User: A serine at the start of a helix, where carrier domains typically bear their phosphopantetheine arm, marks this site on a carrier domain-containing protein from Actinomycetes.

Target: MTRVVCGMVKLIAPRKVDQVAPDDRLIGDLGFHSLVLAELGYNLEDLYGLRPLTPEEAMQLQRVSDIVEFVAGEVAEGRAHTPDVEELDALFARYGAEAPAA

Starting nanobody: EVQLVESGGGLVQPGGSLTLSCAASGSIYFIDVMAWYRQAPGKKRELVAGIAYTGSASYMDSVKGRFTISRDNAKNSVYLQMNSLRAEDTAVYYCAAEVLLLLGPEIDYWGQGTLVTVSS

Structure prediction before any mutation:
Amino acid sequence: MTRVVCGMVKLIAPRKVDQVAPDDRLIGDLGFHSLVLAELGYNLEDLYGLRPLTPEEAMQLQRVSDIVEFVAGEVAEGRAHTPDVEELDALFARYGAEAPAA
Amino acid sequence: EVQLVESGGGLVQPGGSLTLSCAASGSIYFIDVMAWYRQAPGKKRELVAGIAYTGSASYMDSVKGRFTISRDNAKNSVYLQMNSLRAEDTAVYYCAAEVLLLLGPEIDYWGQGTLVTVSS
């Protein structure tokens, strides 16, 4: 999960870095703004089947690790699903990339 | 949570100038639009000027050419330079910010307001 989220964030982030770290801030470190926040949100929702968040939940999603922890919690509670290999490959292929190893 | 704090209001003569400032503080979130609204006694609050994080600005017709909105994204601050002030510009001026969240709703934050009085 962490590798998938970091890989997706790396592909979308306006500020290009060699590696996206779990502690990287989406806005302060990776340069996310309105269009790319929307793109990331749509991809996460499609990939994991996420629901719309309350303001309080969404305000906690500032770092890449915050995303990973939230998604893992939703999967554990049965409100989201883990993607299969075909779903991963299809998403990363849209960006001209290969999905990271699971 | 985001908090907006305005400053720079006061008493000024017609034709004078004032600069309003507003700083956003709190947890770091993406602030897409910052704006100034005003409300004169007995009137509805009206949008005076807005500015996107890109620097693209818009103004109500009655202030075009007299007021300039600007922002400093590093400080999460917005400014309103008011020149050639008129009596009809007398109002409480409010800073507003539109905050975008990942996977969440847009949230609007408001300051407490700063009074601008234009009088002889």

How do they meet, numbering each chain sequentially?

Reply: Every structure and binding outcome here is a prediction, with no affinity measurement behind it. In the binder's CDR3 loop, Leu101, Leu102 and Leu103 cover a largely hydrophobic patch. In CDR1, Phe30 and Asp32 meet that serine, the target's Ser34.

User: Is the binder mutation Ile107Phe neutral for binding?

Reply: No, it's predicted to be detrimental. Ile107 in CDR3 rests against target Pro55, and the variant has no reliable pose. The ring may be too bulky there.

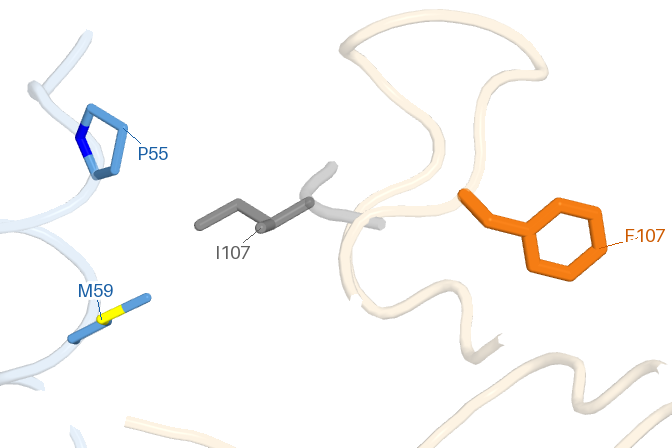
Ile107Phe overlaid on the earlier pose near target Pro55 and Met59, with the old side chain gray, the new orange and target residues blue. Only one of the repeated predictions is pictured each time, with dashes for its possible hydrogen bonds; the discussion ignores those that don't recur across predictions.

User: Does Leu101Ile/Pro105Thr improve recognition of the target?

Reply: No, predicted recognition worsens. Both original CDR3 residues touch target Pro55, and Leu101 also reaches Ala58 and Met59. The variant's placement is uncertain, and neither mutation can be singled out.

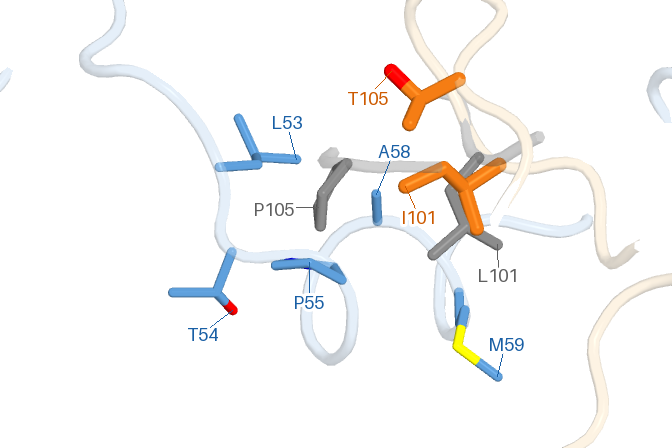
Leu101Ile/Pro105Thr beside target Pro55, Ala58 and Met59.

User: Would Leu103Ser compromise the binder's hold?

Reply: Yes, a weaker hold is expected. Leu103 lies against target Gly41, Leu53 and Leu61, with a hydrogen bond between its backbone and Leu53's. No dependable pose emerges for serine, which could keep that bond in principle but probably offers too little nonpolar surface.

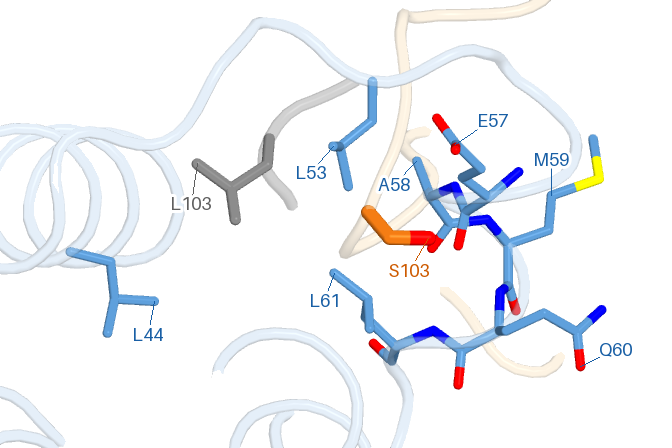
Leu103Ser overlaid on the earlier pose near target Leu44, Leu53 and Leu61.

User: Is binding preserved in the Leu103Tyr/Tyr109Gln variant?

Reply: No, predicted binding is reduced, and the new contacts are unresolved. Tyr109 in CDR3 only grazes target Met59, so disturbed packing at Leu103 seems the likelier cause, though the pair doesn't isolate it.

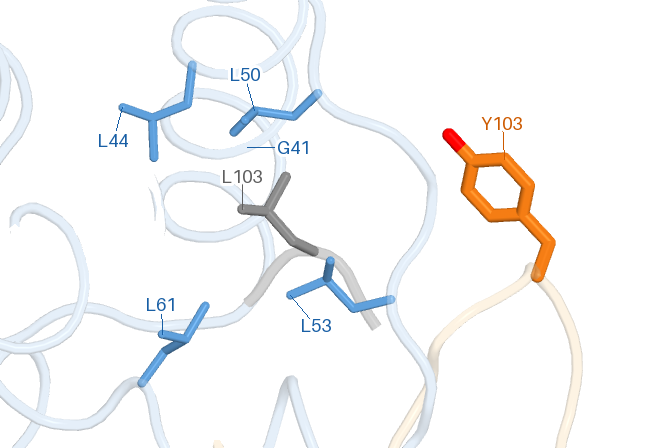
Leu103Tyr overlaid on the earlier pose near target Gly41, Leu53 and Leu61.

User: Is Ile28His/Leu100Val a neutral change?

Reply: No, it's predicted to be beneficial, and this variant replaces the starting design as the current lead. In CDR1, His28 settles against target Gln62, which isoleucine hardly reaches. In CDR3, the smaller Val100 keeps leucine's contact with target Ser34. Binder Tyr53 loses its packing against target His33. Either mutation could account for the gain.

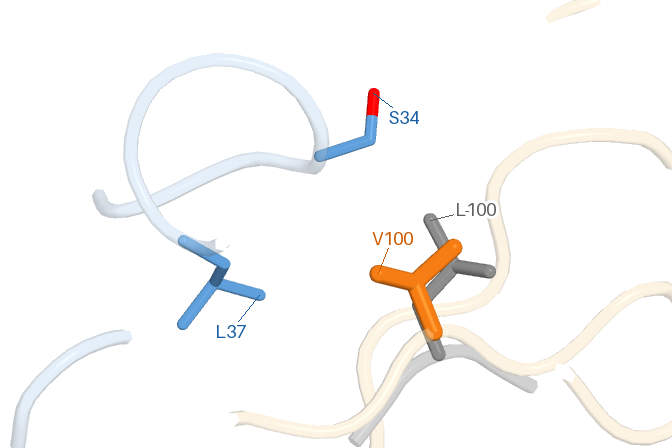
Leu100Val beside target Ser34 and Leu37.

User: Does Phe30Tyr/Leu102Glu confer better recognition?

Reply: No, computed recognition worsens greatly, with no trustworthy pose. In the current lead, Phe30 touches target Ile27, His33 and Ser34, while Leu102 nestles among target Leu37, Leu40, Leu44, Leu61 and Ile67. Burying a carboxylate there is probably costly, and tyrosine's hydroxyl may add to the damage.

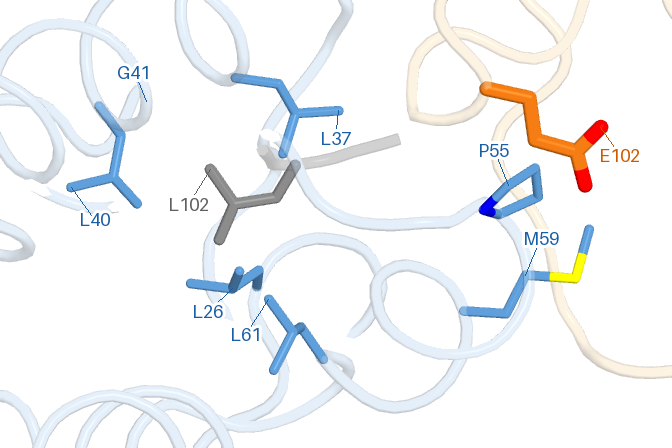
Leu102Glu overlaid on the earlier pose among target Leu37, Leu40 and Leu61.

User: Would Ser56Arg/Leu101Tyr loosen the hold?

Reply: Unlikely; the modelled hold tightens greatly, making this the current lead. Tyr101 keeps leucine's contacts with target Ala58 and Met59 and adds Pro55. Binder Tyr29 gains packing against target Ile27 and Leu37 and a hydrogen bond to Leu61's backbone, while binder His28 leaves target Gln62. Position 56 in CDR2 makes no lasting contact either way, so the broad tyrosine ring is the more plausible contributor, though not isolated here.

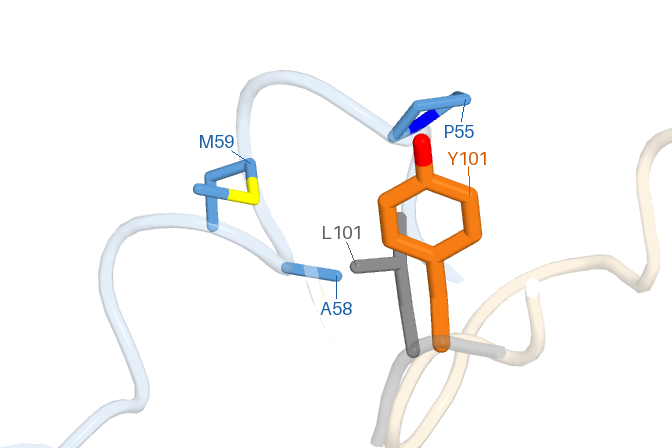
Leu101Tyr beside target Pro55, Ala58 and Met59.

User: Is binding preserved with Leu103Trp/Gly104Val?

Reply: No, it's predicted to fall sharply. Leu103 now sits among target Gly41, Leu44, Glu45, Leu50 and Leu53, and binder Gly104 skims Leu53. The variant can't be placed reliably; enlarging both residues may crowd the pocket or distort the loop.

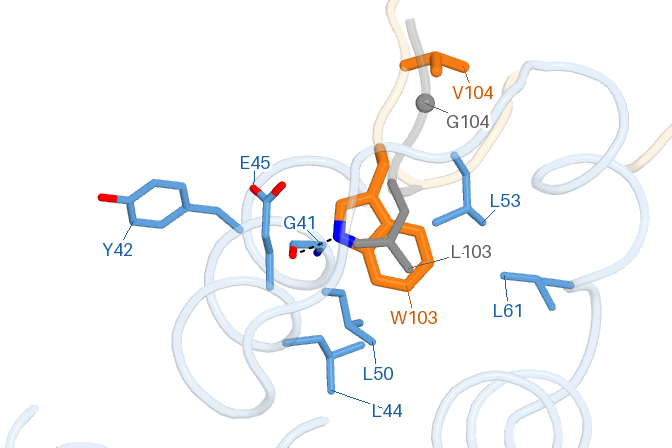
Leu103Trp/Gly104Val near target Gly41, Leu44 and Leu53.

User: Is Phe30Val/Leu103Lys neutral as far as binding goes?

Reply: No, it's predicted to be highly detrimental, leaving the pose uncertain. Valine removes the ring that spans target Ile27, His33, Ser34 and Leu37, and lysine brings charge to a mostly nonpolar pocket. Target Glu45 apparently doesn't offer enough compensation.

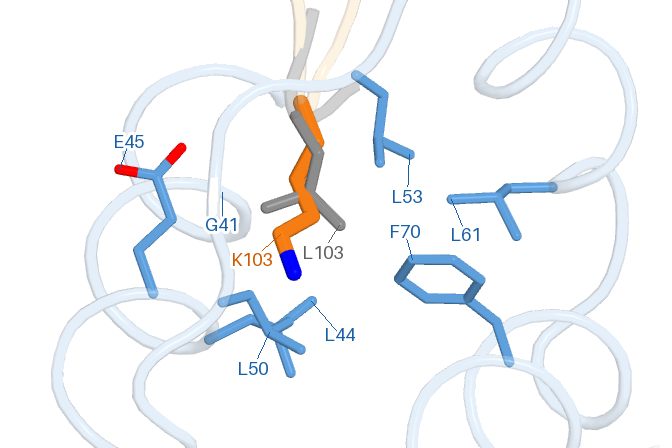
Leu103Lys overlaid on the earlier pose near target Leu44, Glu45 and Leu53.

User: Does Phe30His/Gly104Ala improve recognition?

Reply: No, modelled recognition is far worse. His30 keeps target His33, Ser34 and Leu37 and hydrogen-bonds to Ser34's backbone, but loses Ile27. Ala104 now presses on target Leu53, and binder Leu102 gains target Leu44. However, binder Tyr29 and Pro105 lose target Met59 and Pro55, respectively. The lost hydrophobic packing may outweigh the additions.

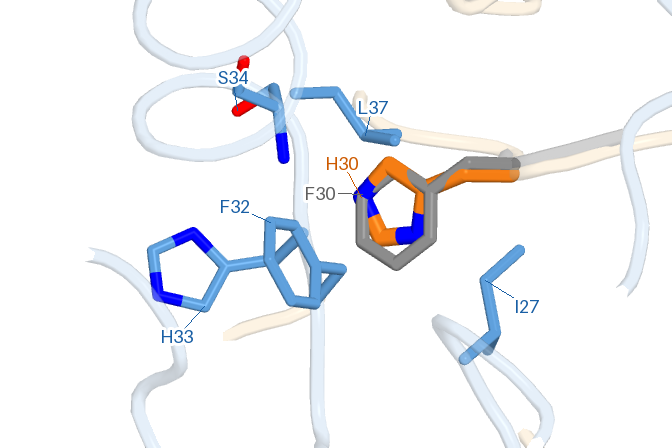
Phe30His beside target Ile27, His33, Ser34 and Leu37.

User: Would Leu103Met compromise the hold?

Reply: Yes, the predicted hold weakens. Methionine retains leucine's contacts and backbone hydrogen bond and even reaches target Phe70, so the contacts don't explain the loss. Its more flexible chain might cost more to immobilize.

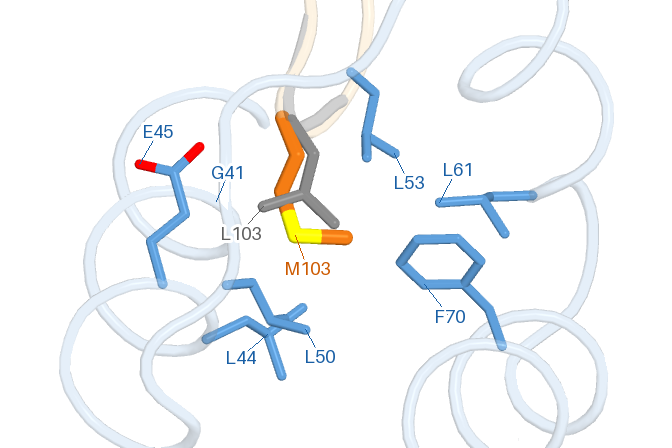
Leu103Met among target Leu44, Leu50, Leu53 and Phe70.

User: Is binding preserved in the Tyr101Met variant?

Reply: No, computed binding is reduced. Methionine still touches target Pro55, Ala58 and Met59, but binder Tyr29 loses target Ile27, Leu37 and the bond to Leu61. Binder His28 gains target Met59 and Gln62, and binder Leu102 gains target Leu44, apparently without making up for it. This isolates a benefit of Tyr101, which may help position Tyr29.

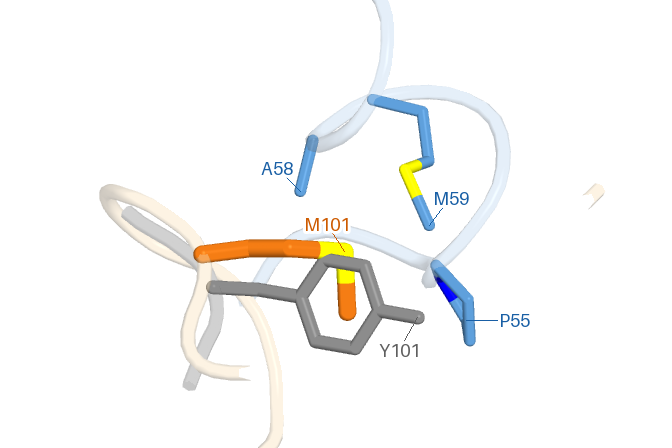
Tyr101Met beside target Pro55, Ala58 and Met59.

User: Is Phe30Asn/Leu103Tyr a neutral change?

Reply: No, it's expected to be very detrimental, and no clear pose emerges. Small, polar asparagine probably can't replace the ring against target Ile27 and Leu37, while tyrosine may overfill leucine's pocket.

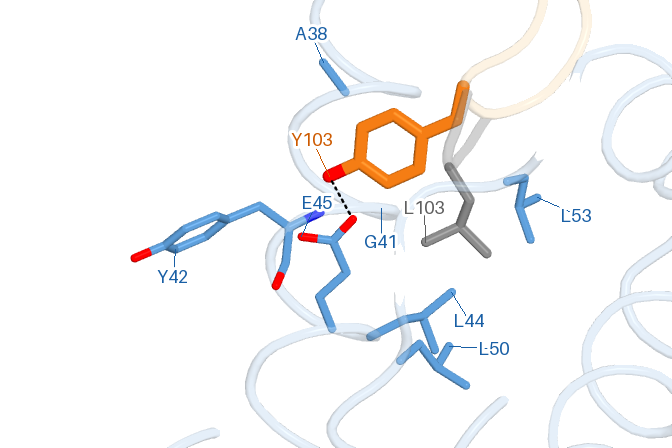
Leu103Tyr near target Gly41, Leu44, Glu45 and Leu53.

User: Does Leu103Phe/Gly104Phe give better recognition?

Reply: No, predicted recognition drops steeply, with the new contacts undetermined. Adjacent rings may not fit where leucine and glycine meet target Leu53, suggesting that hydrophobicity alone isn't enough.

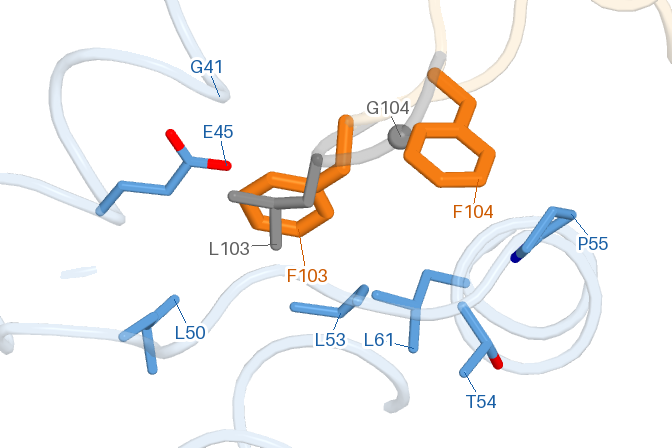
Leu103Phe/Gly104Phe near target Gly41, Leu53 and Pro55.

User: Would Phe30Tyr/Asp32Tyr weaken the hold?

Reply: Yes, the computed hold is far weaker, and the placement unreliable. Asp32 hydrogen-bonds to target Ser34, which Phe30 also touches. Two larger side chains could break that bond and crowd the serine.

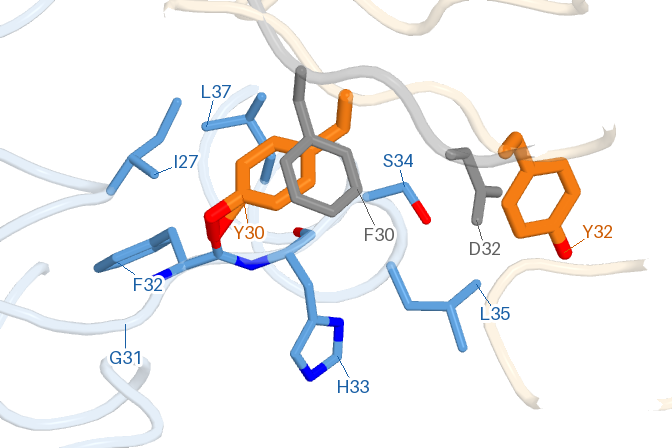
Phe30Tyr/Asp32Tyr near target Ile27, His33, Ser34 and Leu37.

User: Is binding preserved with His28Ile?

Reply: Preserved and improved, by prediction, so this return to the starting residue becomes the current lead. Both side chains merely brush target Met59, leaving the gain unexplained by contacts. It hints that Leu100Val drives the gain of Ile28His/Leu100Val, although histidine has different contacts in that variant.

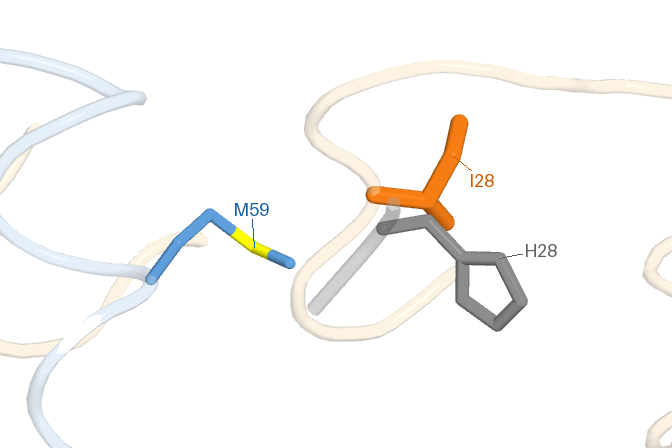
His28Ile beside target Met59.

User: Which design comes out best overall?

Reply: The one carrying Ser56Arg/Leu100Val/Leu101Tyr, which has a confidently modelled interface and is predicted to bind far better than the start.

Final nanobody: EVQLVESGGGLVQPGGSLTLSCAASGSIYFIDVMAWYRQAPGKKRELVAGIAYTGRASYMDSVKGRFTISRDNAKNSVYLQMNSLRAEDTAVYYCAAEVVYLLGPEIDYWGQGTLVTVSS

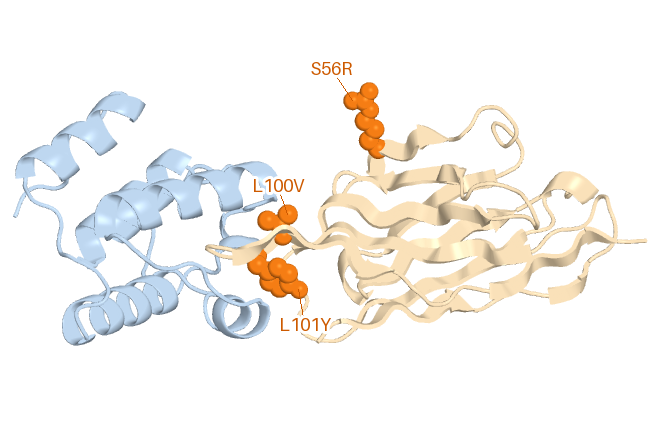
The final complex, target pale blue and binder pale orange, with Ser56Arg/Leu100Val/Leu101Tyr as orange spheres.

User: What does this target want from a binder?

Reply: The predictions favor closely fitted hydrophobic side chains in CDR3. Leu102 sits among target Leu37, Leu40, Leu61 and Ile67. Leu103 fills the neighboring pocket and pairs its backbone with target Leu53. Tyr101 covers target Pro55 and Ala58, with binder Pro105 also on Pro55 and the compact Val100 against target Ser34 and Leu37.

In CDR1, they favor the aromatic Tyr29 and Phe30 over target Ile27 and Leu37. Hydrogen bonds complete the interface, from binder Tyr29, Asp32 and Tyr53 to the target's Leu61 backbone, Ser34 and His33, respectively. Arg56 is carried along without a demonstrated role.

They disfavor serine or methionine at binder position 103, methionine in place of Tyr101, and phenylalanine at 107. On evidence from paired mutations only, they also disfavor charge at 102 or 103, rings at 103, enlarging Gly104, and replacing Phe30 or Asp32.